# Mutating a nanobody against a Ferrovibrio ferritin-like protein

The target was a ferritin-like domain-containing protein from Ferrovibrio.

Target sequence: MANESLHDLLVADLQYLYFADRQLKKAFPKFARAATSDSLKRLCEEGVEYTAERLERLETVFDALDVNPRAKTSHGMKGLIEEARQVAEKDLASGVKDAALLAAIQRISHYGIASYGTAAAYADAVGEKKAARILAKSLREKKEADEEMTEMAETEINPAALEGEDEEYE

Starting nanobody, numbered sequentially along the chain: QVQLVESGGGLVRTGGSLRLSCAASGSILSENLVKWYRQAPGLQREWIATIFKGGSPNYASSVEGRFTGSRENEETVYLYLNNLEPEDTAVYYCEVYVYSESRAYWGQGTQVTVSS

Folding the sequences together gives this model.
């Protein structure tokens, strides 16, 4: 007999996160190659390592719950990654492309903020304190990276995209 | 002129520990995230740690659990290297990227050598 408890929701969300971070790890190298700005390239390259660490943490959480790691397809993350891939492949001026790509990556990151936040809250509510602490670490890291992406967009990438458009039309 | 200075490198035996520091006057360290890299002979430079503005660290898998980064104050950041192995032998660099300038600032590097 299956029942749909908060613990079942936690396990399901962990499975969606496992899918999401596996897909994101595979996608970051393509995003790095598509980026022109050094800061955006570095963000994408470092993203591979950050995502690998989050995946190891997820496996530790699955182990703590006595559940085998298993990915469940997230249609939301698939769509967000596809949108970022399409930006990476567009024939756009390099500054505008960097701005669009950073925005797409930031939307992917917000999926992670919402999903890790939800999973951490579920784990806490069901008394899985170790799992909750591990998930909260990943959440904190994604929130800090998100703030960095906003600063990069506002102070470097978007201004550079605007300047490049002017120079290109001259 | 912005200048980052690493120090604390040296020769240490396997299993040993070192504390590296990254120093800069003014607010450049406190207003930006600080990254640590290393470069072993014949290899590409490798990112190993990021210390976010709020002080939270993030680590490459190769050093997780052994290295610890922290902010000491506005002008100093540390990287603690524990349980060192010969494979950790490299020149260690700190770096700050300033987005408003579109420019990375690097220190000169500090040599870490781990003997068997």
């Amino acid at each position: 007999m299956a029942n749909e408890s908060l613990h079942d929701l936690l396990v399901a969300d962990l499975q969606y996160l496992y899918f999401a971070d596996r897909q994101l790890k595979k996608a970051f190298p393509k995003f790095a190659r598509a980026a022109t700005s050094d800061s955006l390239k570095r963000l994408c390259e470092e993203g591979v390592e950050y995502t690998a660490e989050r995946l190891e943490r997820l496996e530790t959480v699955f182990d703590a719950l006595d559940v085998n790691p298993r990915a469940k397809t997230s249609h939301g993350m698939k769509g967000l990654i596809e949108e970022a891939r399409q930006v990476a492949e567009k024939d756009l001026a390099s500054g505008v492309k960097d701005a669009a790509l950073l925005a797409a990556i930031q939307r992917i990151s917000h999926y992670g903020i919402a999903s890790y936040g939800t999973a951490a809250a579920y784990a806490d509510a069901v008394g899985e304190k170790k799992a909750a602490r591990i998930l909260a670490k990943s959440l904190r890291e994604k929130k800090e990276a998100d703030e960095e992406m906003t600063e990069m967009a506002e102070t470097e990438i978007n201004p550079a995209a605007l300047e490049g458009e002017d120079e290109e039309y001259e | 002129q912005v200048q980052l200075v690493e120090s604390g490198g040296g020769l240490v035996r396997t299993g040993g520990s070192l504390r590296l520091s990254c120093a800069a006057s003014g607010s450049i360290l406190s207003e930006n995230l600080v990254k640590w890299y290393r470069q072993a002979p014949g290899l590409q430079r490798e990112w190993i740690a990021t210390i976010f503005k709020g002080g939270s660290p993030n680590y490459a898998s190769s050093v997780e659990g052994r290295f610890t980064g922290s902010r000491e104050n506005e002008e100093t950041v540390y990287l603690y290297l524990n349980n060192l192995e010969p494979e950790d032998t490299a020149v260690y660099y700190c770096e700050v990227y300033v987005y408003s300038e579109s420019r990375a600032y690097w220190g000169q590097g500090t040599q870490v050598t781990v003997s068997s």

Every structure and every effect on binding described here was computed rather than measured.

## Tyrosine 99 to isoleucine

The binder's Tyr99, in CDR3, lay against target Ser39, Glu148, Glu151, Met152 and Glu156 and hydrogen-bonded to Glu148. The isoleucine variant was predicted to fall far short of the parent sequence, meaning the best design so far, and was dropped. It could not be placed reliably on the target. Isoleucine probably lacked both the ring's reach and its hydroxyl bond.

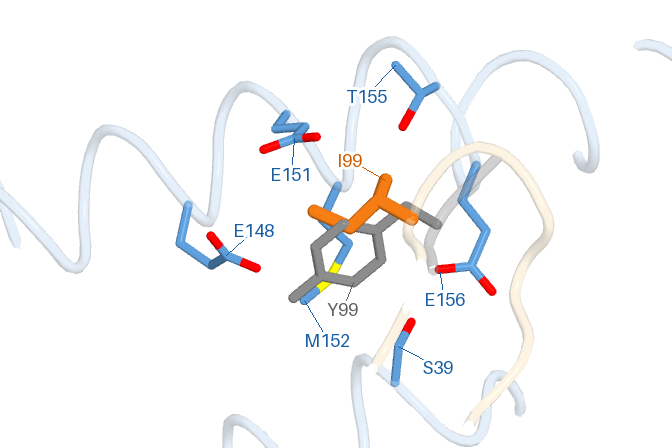
Tyrosine 99 (gray) to isoleucine (orange), laid onto the parent's pose, with target residues including Ser39, Glu148, Met152 and Glu156 in blue. These views use one predicted model apiece and draw its polar contacts as dashes; the text follows the consensus of the predictions, so the two can differ.

## Phenylalanine 52 to glutamine

Phe52, in the binder's CDR2, rested on target Glu144. With glutamine there, predicted binding was roughly equivalent, and the parent sequence stayed. Gln52 also rested on Glu144, while the backbone hydrogen bond of binder Ser61 moved from target Glu53 to Glu49. In this background, the contact apparently did not require a ring.

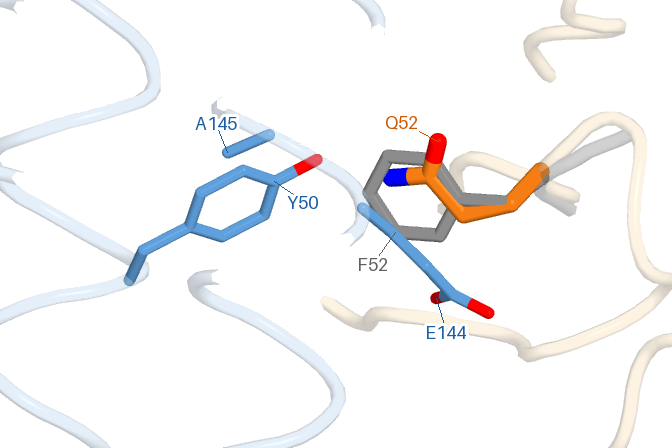
Phenylalanine 52 to glutamine, with target Tyr50, Glu144 and Ala145.

## Threonine 50 to phenylalanine

The binder's Thr50, in CDR2, hydrogen-bonded to the target's Tyr50. As a result of the mutation to phenylalanine, predicted affinity increased, and this variant became the parent sequence.

Phe50 traded the hydrogen bond for packing against the tyrosine. Binder Phe52 reached target Glu148, which binder Tyr99 no longer packed against, and binder Ser56 and Asn58 gained hydrogen bonds to target Glu144 and Glu141, respectively. Aromatic contact and a closer fit of CDR2 may both have helped.

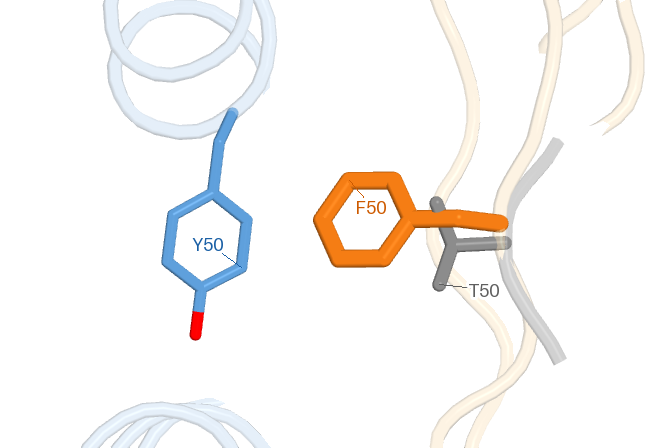
Threonine 50 to phenylalanine, beside target Tyr50.

## Phenylalanine 52 to tryptophan, tyrosine 97 to alanine, alanine 104 to valine

Binder Phe52 now covered target Glu141, Glu144, Ala145 and Glu148. In CDR3, Tyr97 lay against target Ser39 and Glu156, hydrogen-bonding to the latter, and Ala104 grazed target Arg42. Given all three mutations, predicted binding dropped, and none was kept. No dependable complex emerged. Crowding at 52 or the lost tyrosine could have been responsible, but the effects were not separable.

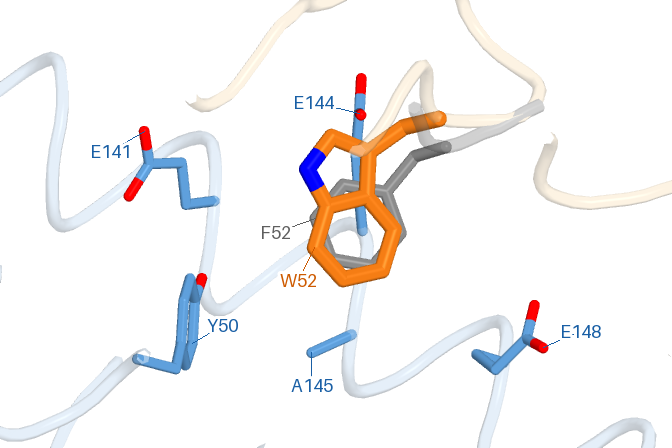
Phenylalanine 52 to tryptophan, with target Tyr50, Glu141, Glu144, Ala145 and Glu148.

## Proline 57 to alanine, tyrosine 97 to tryptophan, tyrosine 99 to leucine

Pro57, in CDR2, only brushed target Lys137 and Glu141, whereas binder Tyr97 and Tyr99 hydrogen-bonded to target Glu156 and Glu148, respectively. Swapping in alanine, tryptophan and leucine left a much weaker predicted binder, which was discarded. Its position on the target was uncertain. Losing both tyrosine hydroxyls was a plausible cause, though no mutation could be singled out.

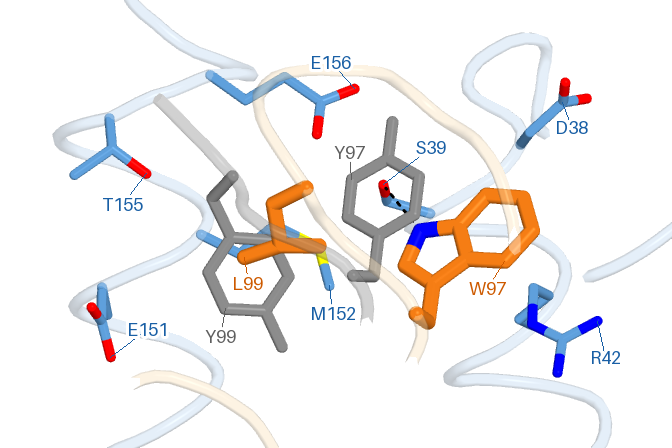
Tyrosine 99 to leucine and tyrosine 97 to tryptophan, near target Ser39, Arg42, Met152 and Glu156.

## Phenylalanine 50 to glycine, phenylalanine 52 to asparagine, tyrosine 99 to leucine

Binder Phe50 touched target Tyr50, Phe52 lay along the target helix bearing Glu144, and Tyr99 reached from target Ser39 to Met152. The triple mutant performed far worse than the parent sequence in the prediction and was set aside. It had no well-defined binding mode, perhaps because removing three rings stripped away too much packing surface.

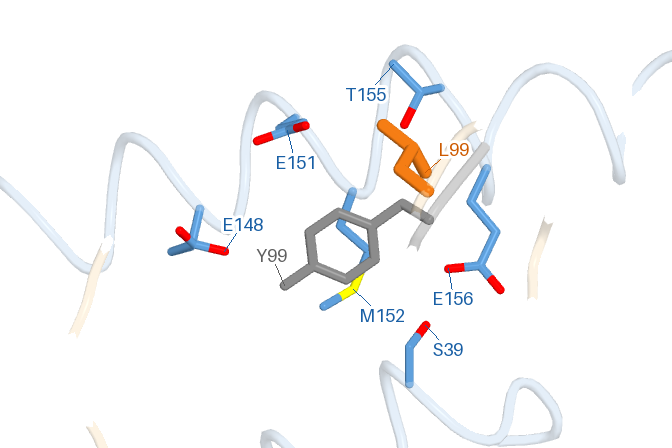
Tyrosine 99 to leucine, laid onto the parent's pose, near target Ser39, Glu148, Met152 and Glu156.

## Tyrosine 97 to arginine

This mutation replaced only binder Tyr97, the ring against target Ser39 and Glu156. The arginine variant was predicted to underperform the parent sequence by a wide margin and was not kept. No trustworthy contacts could be assigned. Although arginine can pair with glutamate, its flexible chain probably could not reproduce the tyrosine's fit, and target Arg42 nearby may have repelled it.

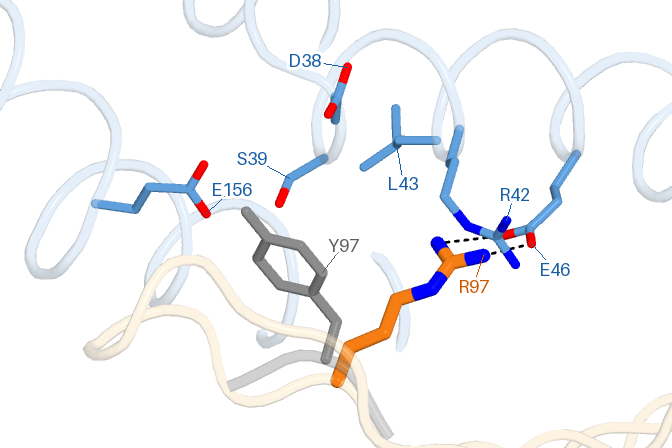
Tyrosine 97 to arginine, near target Asp38, Ser39, Arg42, Glu46 and Glu156.

## Serine 56 to valine

Ser56, in the binder's CDR2, made side-chain and backbone hydrogen bonds with target Glu144. Valine was computed to be about equivalent, so serine stayed. Val56 packed against target Glu141 and Glu144, and binder Gly54 picked up a backbone hydrogen bond to Glu144. These gains seemed to offset the lost bonds.

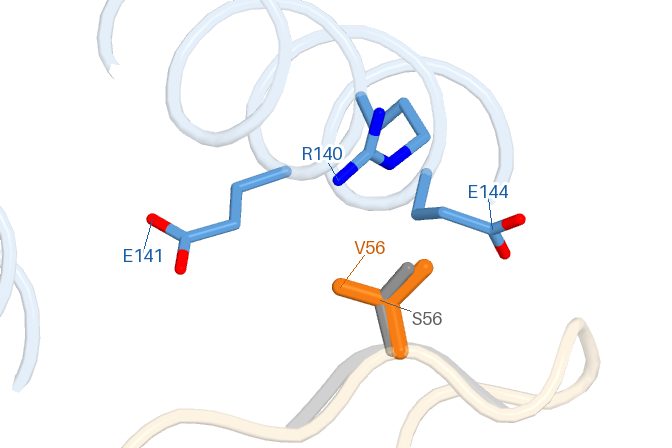
Serine 56 to valine, with target Arg140, Glu141 and Glu144.

## Tyrosine 97 to glutamate

Binder Tyr97 hydrogen-bonded to the carboxylate of target Glu156. With glutamate in its place, predicted affinity decreased sharply, and the parent sequence stood. The variant found no convincing placement. It had lost the ring and probably also set one negative charge against another.

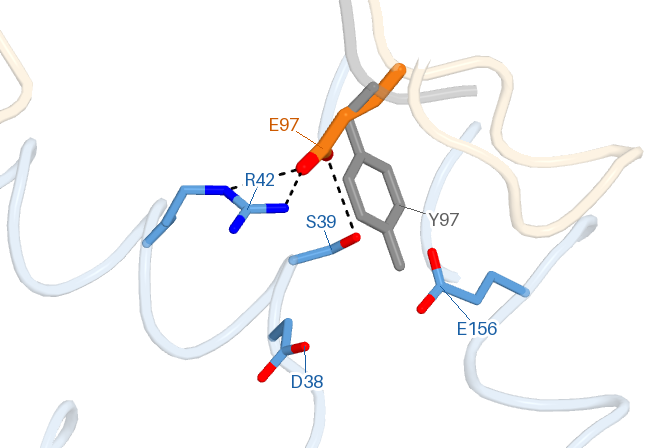
Tyrosine 97 to glutamate, with target Asp38, Ser39, Arg42 and Glu156.

## Phenylalanine 52 to methionine

Binder Phe52 sat over target Ala145 and the surrounding Glu141, Glu144 and Glu148. Given methionine, modelled binding fell steeply, and the mutation was rejected. There was no reliable structure to explain why. Glutamine had been tolerated beside binder Thr50, so the ring may have mattered more once Phe50 was present and its contacts had broadened.

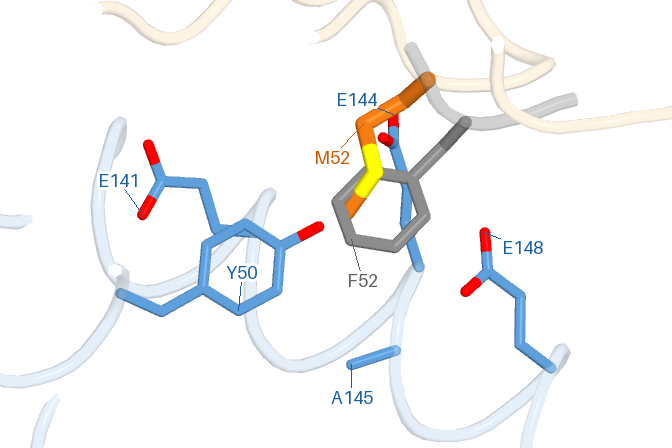
Phenylalanine 52 to methionine, with target Tyr50, Glu141, Glu144, Ala145 and Glu148.

## Asparagine 58 to lysine

Asn58, in CDR2, leaned on target Tyr50 and hydrogen-bonded to target Glu53 and Glu141. Swapping in lysine gave a far weaker predicted binder, so asparagine remained. The new contacts could not be established. Despite the acidic neighbours, the site probably suited a short amide better than a long cation, which might also have approached target Arg57 and Lys137.

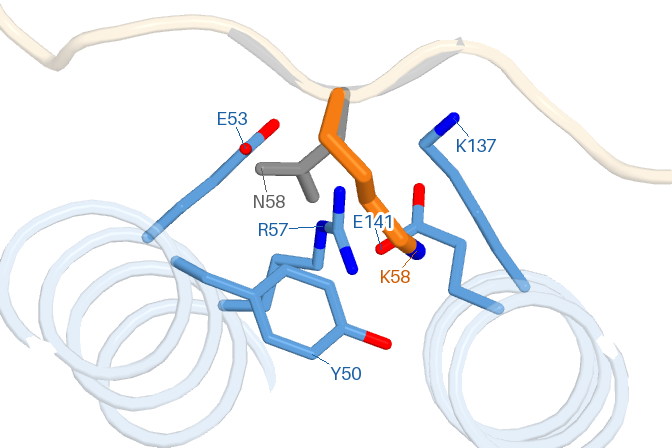
Asparagine 58 to lysine, laid onto the parent's pose, with target Tyr50, Glu53, Arg57, Lys137 and Glu141.

## Serine 56 to glycine

Binder Ser56 held target Glu144 partly through its hydroxyl. The glycine form was predicted to perform worse than the parent sequence and was dropped. Gly56 kept only the backbone bond. Among other shifts, binder Asn58 switched its hydrogen bond from target Glu141 to Glu144, and binder Phe52 left target Ala145. Unlike valine, glycine offered no packing in exchange for the hydroxyl, and it may have loosened the loop.

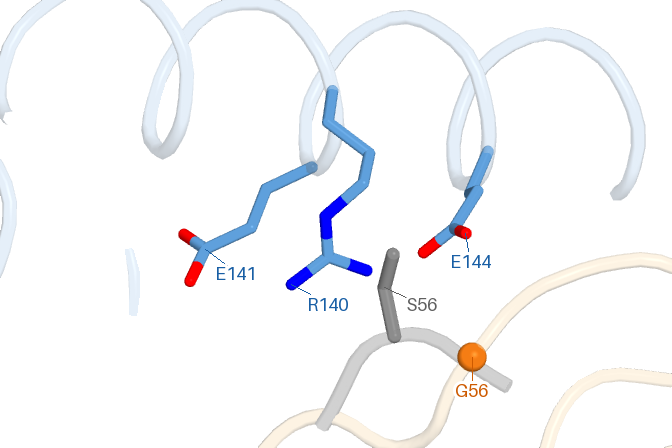
Serine 56 to glycine, with target Arg140, Glu141 and Glu144.

## Serine 56 to proline

The same binder serine, bonded to target Glu144, was next changed to proline. This variant underperformed the parent sequence in the computation and was not retained. Pro56 touched target Arg140 instead. Binder Phe52 lost target Ala145 and Glu148, and binder Asn58 lost its hydrogen bond to Glu141. Proline probably distorted CDR2, outweighing gains such as a salt bridge from binder Glu64 to target Lys137.

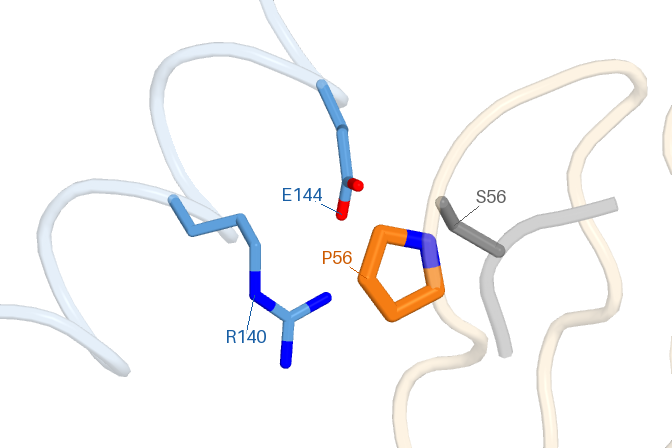
Serine 56 to proline, with the parent laid onto the new pose, beside target Arg140 and Glu144.

## Phenylalanine 52 to isoleucine, proline 57 to serine, asparagine 58 to phenylalanine

All three CDR2 residues met target Glu141: Phe52 by packing, Pro57 only faintly, and Asn58 through a hydrogen bond. Compared with the parent sequence, the variant was predicted to be far worse, and it went no further. Its bound arrangement was unresolved. Losing the ring at 52 or the amide at 58 could have contributed.

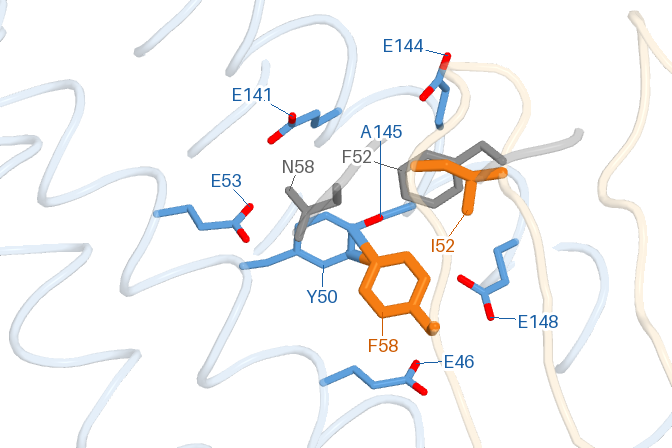
Phenylalanine 52 to isoleucine and asparagine 58 to phenylalanine, near target Tyr50, Glu53, Glu141 and Glu144.

## Tyrosine 97 to phenylalanine

This mutation removed just the hydroxyl with which binder Tyr97 bonded to target Glu156. As a result, computed affinity decreased greatly, and tyrosine was retained. Even with the ring preserved, no credible complex formed in the model. That suggested the hydroxyl itself was important, consistent with the other replacements here.

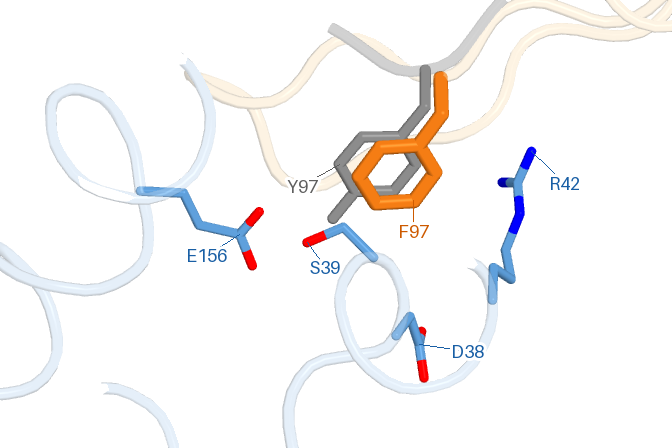
Tyrosine 97 to phenylalanine, with target Asp38, Ser39, Arg42 and Glu156.

## Phenylalanine 50 to lysine

The binder's Phe50 rested against the target's Tyr50. Given lysine, predicted binding rose, and the variant became the parent sequence.

Lys50 still packed against the tyrosine, but also hydrogen-bonded to it and formed salt bridges with target Glu46 and Glu148. Binder Gly54 gained a backbone bond to target Glu144, and binder Tyr97 exchanged packing for a hydrogen bond at target Ser39. Lysine probably suited this site because its hydrocarbon stem preserved contact while its charged tip reached the carboxylates.

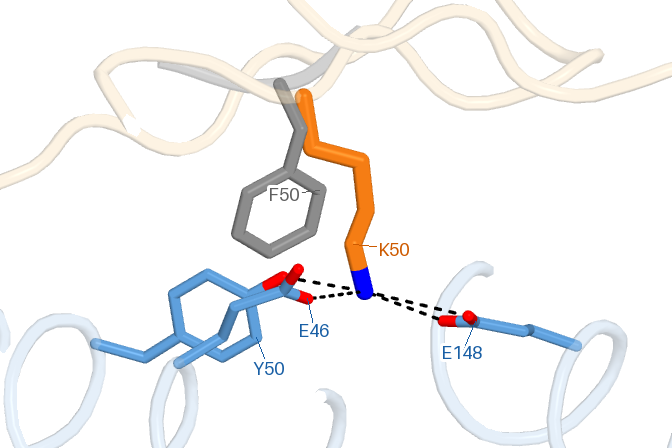
Phenylalanine 50 to lysine, with target Glu46, Tyr50 and Glu148.

## Leucine 33 to serine, lysine 50 to asparagine, serine 56 to valine

Leu33, in CDR1, touched target Glu148. Binder Lys50 engaged target Glu46, Tyr50 and Glu148, and binder Ser56 bonded to target Glu144. Swapping in all three mutations produced a stronger predicted binder, which became the parent sequence.

Ser33 hydrogen-bonded to Glu148, Asn50 kept the bond to Tyr50 but gave up the salt bridges, and Val56 packed against target Glu141 and Glu144. A polar partner for Glu148 may have helped compensate for the lysine. Valine alone had made little difference in an earlier background, and the gain could be assigned only to the set.

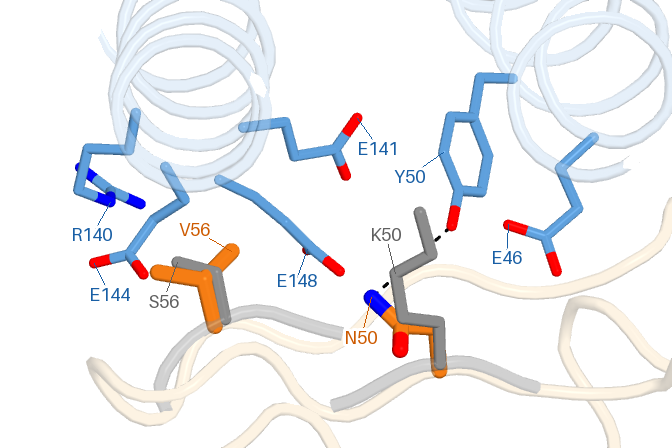
Serine 56 to valine and lysine 50 to asparagine, near target Glu46, Tyr50, Glu141, Glu144 and Glu148.

## Lysine 35 to arginine

Lys35, in CDR1, formed a salt bridge with target Glu46 while lying near the like-charged target Arg42. The arginine form was predicted to perform better than the parent sequence and was adopted. Arg35 bridged both Glu46 and target Glu148 and packed against Arg42, despite their shared charge. Its broad guanidinium group probably restored the link between the glutamates that binder Lys50 had supplied.

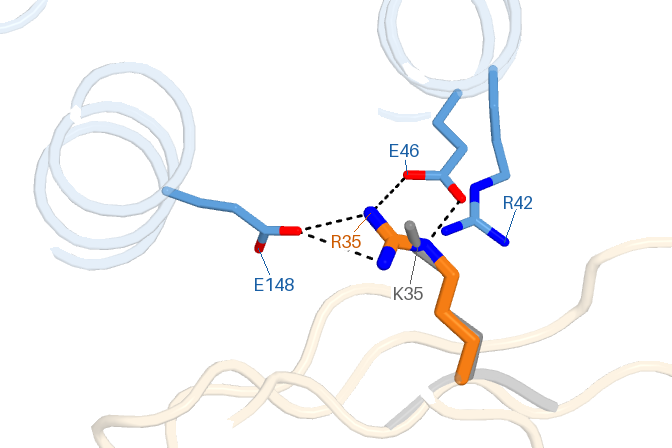
Lysine 35 to arginine, with target Arg42, Glu46 and Glu148.

## The final design

That last variant was the best overall, with predicted binding far better than the start's. It carried leucine 33 to serine, lysine 35 to arginine, threonine 50 to asparagine and serine 56 to valine.

Final sequence: QVQLVESGGGLVRTGGSLRLSCAASGSILSENSVRWYRQAPGLQREWIANIFKGGVPNYASSVEGRFTGSRENEETVYLYLNNLEPEDTAVYYCEVYVYSESRAYWGQGTQVTVSS

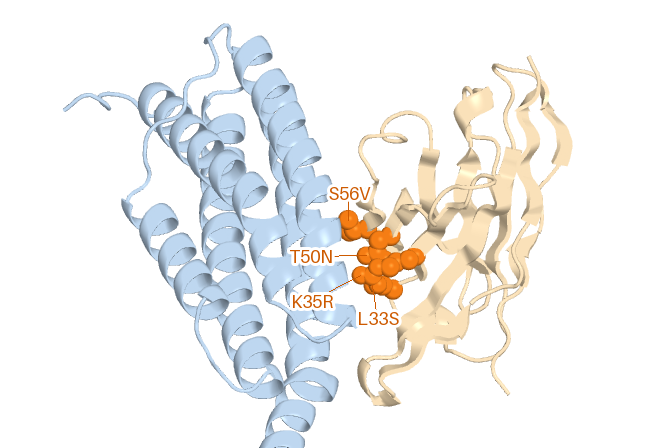
The final complex, with the target pale blue, the binder pale orange and the side chains that differ from the start as orange spheres.

## What this target wanted from a binder

On this helical, glutamate-rich surface, the predictions favored well-placed hydrogen-bond donors. In CDR3 they favored Tyr97, bonded to target Glu156, and Tyr99, bonded to target Glu148. Every variant lacking either fared worse, even with phenylalanine at 97.

They also favored a positive charge reaching target Glu46 and Glu148, supplied by binder Lys50 or by Arg35 alongside Ser33 and Asn50. Position 50 accepted varied side chains, with each favored one contacting target Tyr50. Elsewhere in CDR2, the predictions supported keeping Phe52 and Asn58, with serine or valine at 56. Binder Tyr37, Trp47, Lys53 and Glu95 also made contacts but were never varied.

The changes to avoid, by these predictions, were replacing Tyr97 or Tyr99, methionine at 52, glycine or proline at 56, and adding positive charge merely because the target was acidic. Lysine at 58 and arginine at 97 each displaced a neutral hydrogen-bonding residue, at a large predicted cost.